Antibody Fv design against an Actinomycetes gamma carbonic anhydrase family protein

A single tryptophan marks one end of the binding site on this target, a gamma carbonic anhydrase family protein from Actinomycetes. Around and beyond it, strands and loops present hydrophobic side chains, several glutamates and an arginine. The structures and outcomes described here are all computed, with no affinity measurement behind them.

Target: MLTAEDGEVRTGANVVVMENALIRGRGRHPAVLGDAVLIGPHAHINGATVEDEVFVATGVSMFPGAVAGTGSELRINSVLHVNSRLLPGVVVPIGWVAVGDPAELYSPDRHAEIWEIQRALDFEGTVYGVPADTPMRTIMARQADYYAAHLYDRRHAGR

Starting Fv: VH: QVQLQQSGAELMNPGASVKISCKSTGYPIKYNKMEWVKQRPGHGLEWMGEIVAGFGEINHNEKFKGKAIFTADASSNTAYMELSSLTSEDSAVYYCARPRGGRFAGLDYWGQGTLVTVSA VL: DVLMTQTPLSLPVSLGDQASISCRSSQTLLDFYGMNNLEWYLQKPGQSPKLLIYKASFRYSGVPDRVSGSGSGTDFTLKISRVEAEDLGVYYCFQTFNYPYTFGGGTKLEIK

A model of the two together, with the target as the first chain:
């Protein structure tokens, strides 16, 4: 499903999008897919750039501001984190997290190392539009208002 | 833009070991695949295996398991293949090759080949 | 292992002829994503192999239009519509669907 709630979605030629994949634009972070791209089932491309000849496997998550460089391969259930960039041809192992610019790759059990890099990438500002360390109550109130403003859009698109 | 430069020809005695290097210029090899291919005179091409530098994923052709060891040094941008217990069957040209990446690309970058000759 | 059978082993031609090379795999190369994991390479004497075609039918950058790939599943064909001197050499098909990856035995394209 392609959606551009408050951001653009653009695609090149020869793009394949498989079942239950979600591609969404996000404000200052459009979703951009190059040429000869495969987006596997259940993948979530959220305000991210997928350059030419990238393979995005089943269940991959790409966060806003992320860039998968030409010819990179994101294997099943891997993650390309917020504002992180894969250099061309990089292979991300099954279930691993790619984080940073340029990205380093961590197995998911290395949470502390992933977190230290992620904290510097302005997740809250990029994803929620709030300063770092904003209380969750405030974030959720803001998110509830955002989705309430789009109720008519979802109701009509869901028909 | 990627260029692969292999080490020079080797003349080896039976039972010895040899280590072939493949230096990449252009994009880093870290987290990238490197393939190794054998070509004996009068025989075709034969895939030996691959390595992904950085986290050390190795996939062997079972035929070469125990014969060939793949390593890589991301800091020097160089991949290596070591052949052990050399016999005349190991006399061949060995190539490193690097796919552009992903499942949509072929092996578009090849080294010049390294001739290994094992004396009888 | 996936067996890759190329025919013919040798293909003598005159310049300007059409040429057709067959590659057959012992099992389907069509993956879950609908892609045929088959490549074609040309090796000229004294040179490394060069990629011509990937995913059965996509022409690599710089490969002339007279060279084309076709086929799906187990049967694949490389065609050259008008053979030129630069097309002479040994052609290999190569599958990357299942480990170990395997080459065909090669087809030598040579002058009659």
């Amino acid at each position: 499903m392609l959606t551009a709630e408050d951001g653009e979605v653009r695609t090149g030629a020869n793009v394949v999008v498989m079942e239950n994949a979600l591609i969404r634009g996000r404000g200052r972070h459009p979703a951009v897919l190059g040429d000869a791209v495969l987006i596997g089932p259940h993948a979530h491309i959220n305000g991210a750039t997928v350059e030419d000849e990238v393979f995005v496997a089943t269940g991959v998550s790409m966060f806003p501001g992320a860039v998968a460089g030409t010819g990179s391969e994101l294997r099943i259930n891997s993650v390309l984190h917020v504002n992180s960039r894969l250099l061309p041809g990089v292979v991300v192992p099954i279930g691993w997290v790619a984080v940073g610019d340029p990205a380093e790759l961590y197995s998911p059990d290395r949470h502390a190392e992933i977190w230290e890099i992620q904290r510097a990438l302005d997740f809250e500002g990029t994803v929620y539009g709030v300063p770092a360390d904003t209380p969750m109550r405030t974030i959720m109130a803001r998110q509830a208002d955002y989705y309430a403003a789009h109720l008519y859009d979802r109701r009509h698109a869901g028909r | 833009q990627v260029q692969l430069q292999q080490s020079g020809a080797e003349l080896m005695n039976p039972g010895a070991s040899v280590k072939i290097s493949c230096k990449s210029t252009g994009y880093p090899i870290k987290y990238n695949k490197m393939e190794w291919v054998k070509q004996r005179p009068g025989h075709g091409l034969e895939w030996m295996g691959e390595i992904v530098a950085g986290f050390g994923e190795i996939n062997h052709n079972e035929k070469f398991k125990g014969k060939a060891i793949f390593t890589a040094d991301a800091s020097s941008n160089t991949a290596y293949m070591e052949l052990s217990s050399l016999t005349s069957e190991d006399s061949a040209v060995y190539y490193c090759a690097r796919p552009r990446g992903g499942r949509f690309a072929g092996l578009d970058y090849w080294g010049q080949g390294t001739l290994v000759t094992v004396s009888a | 292992d996936v067996l890759m059978t190329q025919t013919p082993l040798s293909l003598p031609v005159s310049l300007g002829d059409q040429a057709s090379i067959s590659c057959r795999s012992s099992q389907t190369l069509l993956d879950f994503y609908g892609m045929n994991n088959l490549e074609w390479y040309l090796q000229k004497p004294g040179q490394s192999p060069k990629l011509l075609i990937y995913k059965a039918s996509f022409r690599y950058s710089g490969v002339p239009d007279r060279v084309s790939g076709s086929g799906s599943g187990t049967d694949f064909t490389l065609k050259i519509s008008r053979v030129e001197a630069e097309d002479l050499g040994v052609y290999y098909c190569f599958q990357t669907f299942n480990y170990p990856y395997t080459f065909g035995g090669g087809t030598k394209l040579e002058i009659k």

Numbering runs sequentially along each chain. Binder residues carry VH or VL, and residues without a prefix belong to the target. The template is the best design so far.

In the starting model, VH F55 covers the tryptophan, W96, while VH Y31 lies along the neighbouring V90 and V91. VH K30, VH E57 and VH R100 form salt bridges with E104, R75 and E53. VH F104 and VL Y33 both rest against the target's own F55.

Step 1. The VH G102→R change is predicted to hurt binding badly. In the template, this CDR-H3 glycine hydrogen-bonds to G71, backbone to backbone. The variant yields no reliable docked structure, so the cause is an inference: such a close approach may leave too little room for arginine.

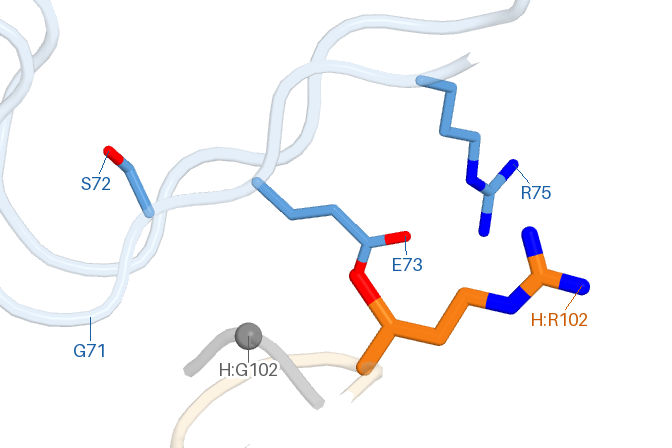
VH G102→R near target G71, S72, E73 and R75, with the old side chain in gray, the new one in orange and target residues in blue. Throughout, dashed lines are the polar contacts of just the one model drawn; the text follows the consensus of the predictions, so the two can differ.

Step 2. The variant with VH Y27→F, VH R103→K and VH F104→E is thought to be far less able to bind. Beforehand, VH Y27 in CDR-H1 rests on P88, VH R103 in CDR-H3 only grazes E73, and VH F104 lies against A36, E53 and F55. Afterwards the Fv cannot be placed with confidence. Putting a carboxylate beside E53 in place of a hydrophobic ring is a plausible cause, but no edit is tested alone.

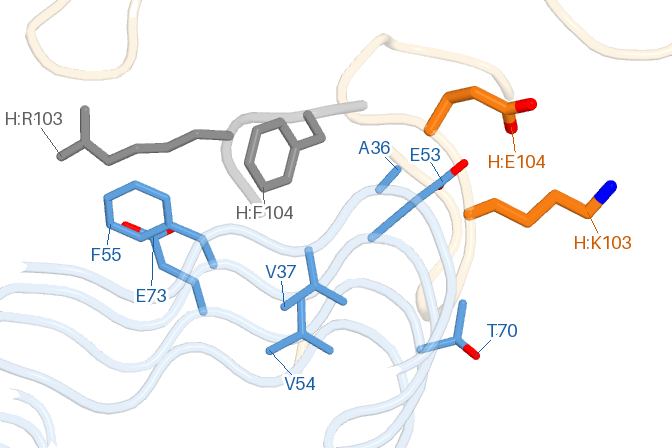
VH F104→E and VH R103→K, laid onto the earlier pose, near target A36, E53, F55 and E73.

Step 3. Under VH F55→V, the modelled interface becomes stronger. The CDR-H2 phenylalanine touches P93, W96 and L105, whereas valine keeps just P93, although later models also show it against W96. Losing contacts does not explain a gain, but a compact hydrophobe may sit more easily on this surface. The edit enters the template.

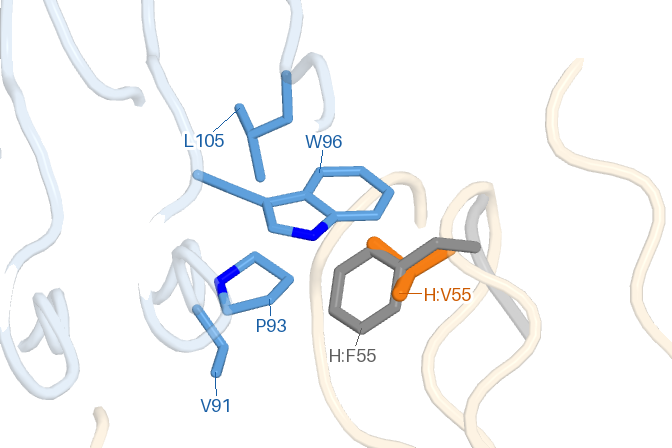
VH F55→V beside target P93, W96 and L105.

Step 4. With VH K30→W, VH E57→K and VH F104→H, the interface is likely far worse than the template's. The edits remove salt bridges to E104 and R75 and alter the ring that now lies on L38, E53, V54 and F55. No dependable binding mode emerges. The new lysine could also be repelled by R75, though the blame cannot be divided.

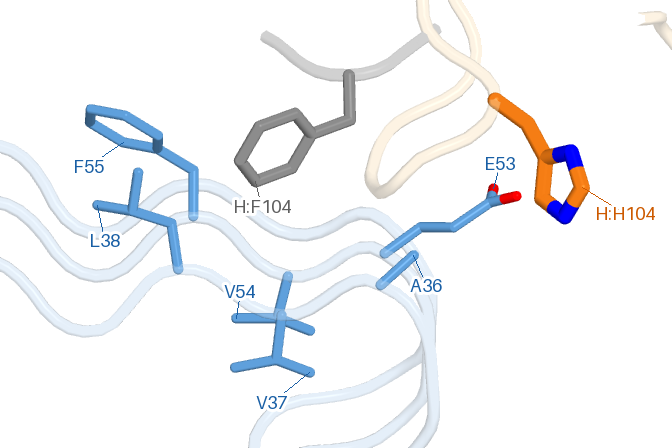
VH F104→H, laid onto the earlier pose, near target L38, E53, V54 and F55.

Step 5. Together, VH Y31→R, VH G101→N and VH G102→P are predicted to hurt binding severely. VH Y31 normally packs against V90, E104 and L105, and hydrogen-bonds to E104 and to the backbones of V91 and L105. VH G101 merely brushes G71 and G89. The variant's position on the target is uncertain. Losing the tyrosine could account for this, as could proline, which has no amide hydrogen and may disrupt the pairing with G71.

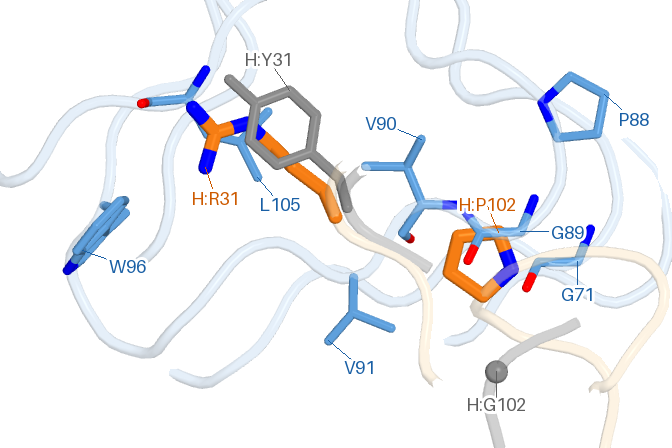
VH Y31→R and VH G102→P, laid onto the earlier pose, near target G71, V90, V91 and L105.

Step 6. The VH F104→I variant is thought to be about as able to bind as the template. Isoleucine keeps the contacts with E53, V54 and F55 and gives up L38. This suggests that the patch needs hydrophobic bulk more than an aromatic ring. The template keeps phenylalanine.

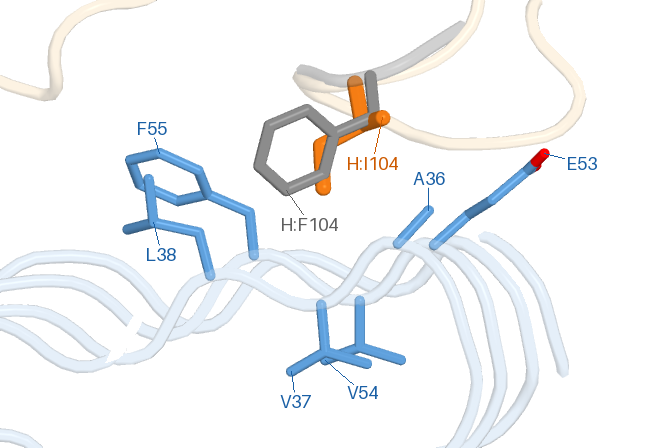
VH F104→I against target L38, E53, V54 and F55.

Step 7. Under VH R103→Y, the computed interface becomes stronger. In the current template, arginine leans on F55 and E73. Tyrosine keeps F55 and hydrogen-bonds to E73 through its backbone, and its ring may be a better partner for the target's phenylalanine. Elsewhere, VH N32 trades packing on G89 for a hydrogen bond to its backbone, VH K33 leaves V91, and VL Y54 loses a hydrogen bond to E53. The edit is carried forward.

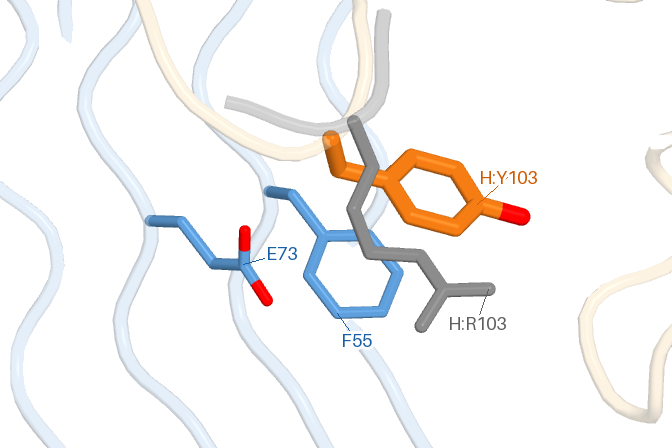
VH R103→Y beside target F55 and E73.

Step 8. The interface with VH G101→F is likely worse than the template's. Where glycine hardly reaches the target, the ring settles against E53, T70 and G71, but the bond from VH N32 to G89 disappears. The added packing may not repay that disturbance in CDR-H1.

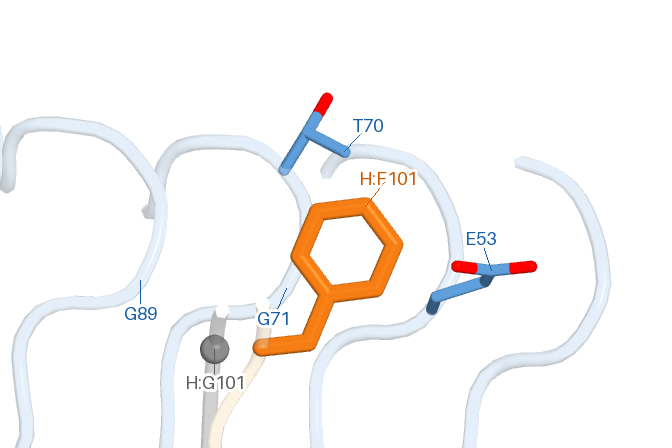
VH G101→F among target E53, T70, G71 and G89.

Step 9. The VH G101→R change is predicted to hurt binding greatly. Glycine's light touch on G71 and G89 gives way to a model with no trustworthy placement. Since phenylalanine can dock here, bulk alone is an unlikely cause, and arginine's charge or reach may be the difficulty.

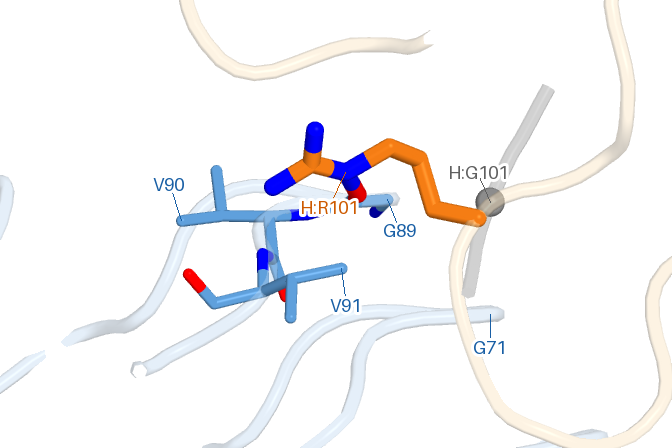
VH G101→R near target G71, G89, V90 and V91.

Step 10. The variant with VH R100→K, VH Y103→F and VH F104→V is thought to be much less able to bind. Lysine preserves the salt bridge with E53, but the rest of the loop shifts. VH F103 leaves F55 and E73 for A36, L38 and E53, pairing with the E53 backbone, while VH V104 retains only E53. VH V55 also loses W96, and new contacts from VH N32 to G89 and VL M35 to L38 evidently do not compensate. CDR-H3 slipping off F55 may be the main cost, though no single edit can be blamed.

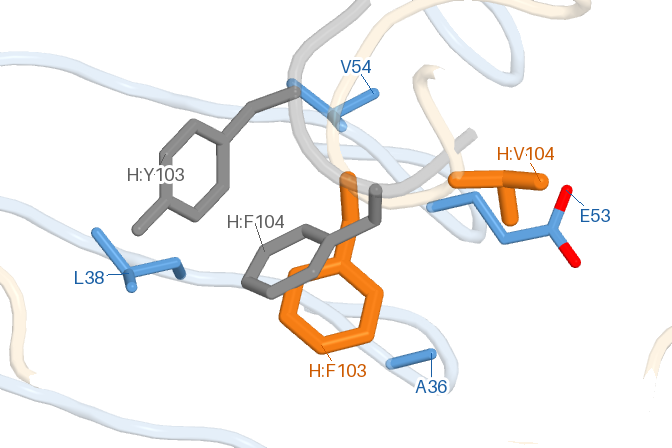
VH Y103→F and VH F104→V, with the old binder laid onto the new pose, near target A36, L38, E53 and V54.

Step 11. Under VH V55→D, the predicted interface becomes weaker. Aspartate touches P93 and W96 as valine does, but probably pays for bringing a charge against these nonpolar rings. Nearby, VH Y31 loses its packing on E104 and its bond to the L105 backbone, and VH Y27 loses a bond to the P88 backbone.

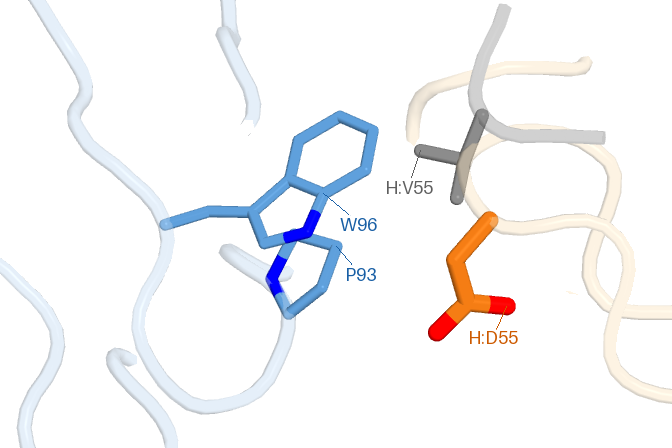
VH V55→D against target P93 and W96.

Step 12. With VH G102→S, the interface is likely worse than the template's. Serine keeps the backbone pairing with G71, adds hydrogen bonds to the E53 and G71 backbones, and touches S72 and E73. However, VH N32 again loses its bond to G89. The extra contacts do not explain the decline, but even a small side chain may strain this close fit.

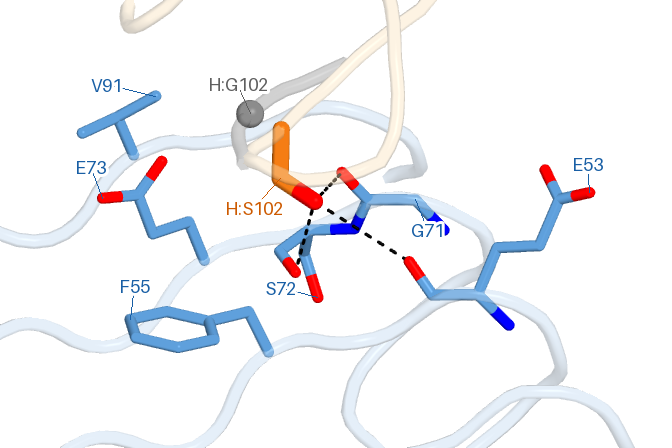
VH G102→S among target E53, G71, S72 and E73.

Step 13. Together, VH N32→R, VH G101→F and VH D108→N are predicted to help binding. Arginine replaces the bond to G89 with one to the P88 backbone and lies along G89 and V90. Phenylalanine meets E53, T70 and G71 as in step 8, and VH 108 in CDR-H3 makes no lasting target contact in either form. VH Y103 gains packing on E73, while VH Y27 loses its bond to P88. Because VH G101→F alone is unfavorable, the gain seems to need at least one companion edit. Arginine may restore the hold on the loop around G89, but its effect is not isolated. All three enter the template.

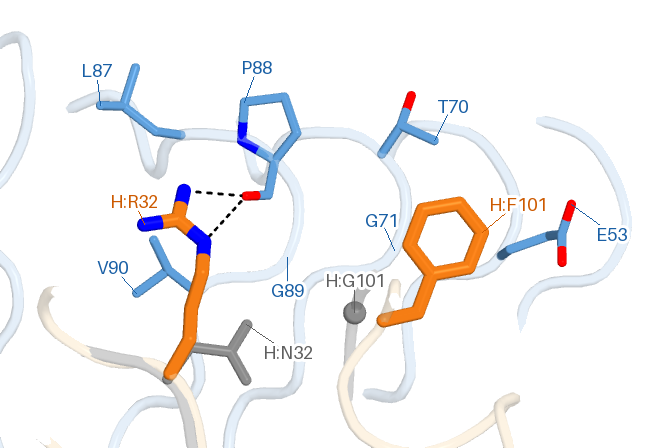
VH N32→R and VH G101→F near target E53, T70, G71, P88, G89 and V90.

Step 14. The VL F32→Y variant is thought to be about equally able to bind. Either ring in this CDR-L1 position rests on P41, and the hydroxyl allows a new hydrogen bond to E19. That bond may do little more than replace one to water. The template is unchanged.

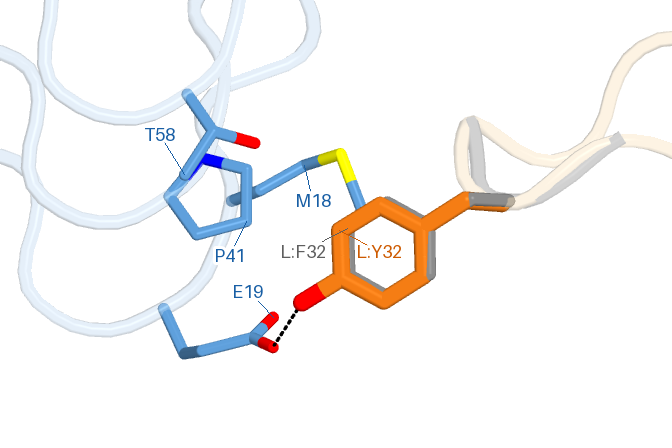
VL F32→Y beside target E19 and P41.

The best design overall is that of step 13, carrying VH N32→R, VH F55→V, VH G101→F, VH R103→Y and VH D108→N. It is predicted to bind far better than the starting Fv, with a confidently modelled interface.

Final Fv: VH: QVQLQQSGAELMNPGASVKISCKSTGYPIKYRKMEWVKQRPGHGLEWMGEIVAGVGEINHNEKFKGKAIFTADASSNTAYMELSSLTSEDSAVYYCARPRFGYFAGLNYWGQGTLVTVSA VL: DVLMTQTPLSLPVSLGDQASISCRSSQTLLDFYGMNNLEWYLQKPGQSPKLLIYKASFRYSGVPDRVSGSGSGTDFTLKISRVEAEDLGVYYCFQTFNYPYTFGGGTKLEIK

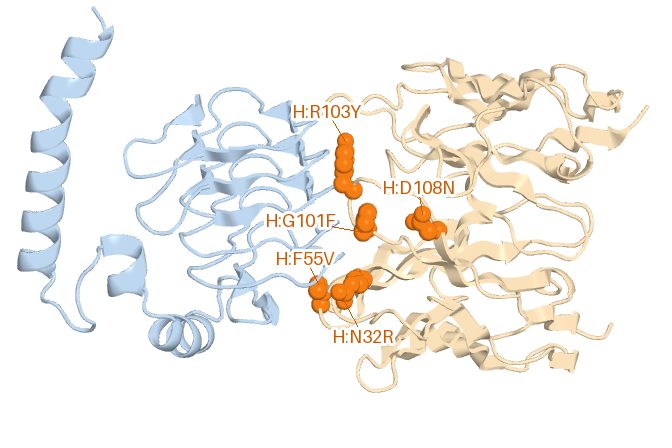
The final complex, with the target in pale blue, the binder in pale orange and the side chains that differ from the start as orange spheres.

For this target, the predictions favor hydrophobic cover around F55: tyrosine at VH 103, phenylalanine or isoleucine at VH 104, and VL Y33, which is never edited and spans M18, L38, P41 and F55. They prefer valine at VH 55 against P93 and W96, and glycine at VH 102 against the G71 backbone. Either phenylalanine or tyrosine serves at VL 32. Phenylalanine at VH 101 is favored only in the company of VH R32 and VH N108.

The best model also rests on VH Y31 and on the salt bridges from VH K30 to E104 and VH E57 to R75, although these positions are changed only in groups. The predictions argue against a charge at VH 55, arginine at VH 101, any of the side chains tried at VH 102 and, less certainly, a polar or small residue at VH 104.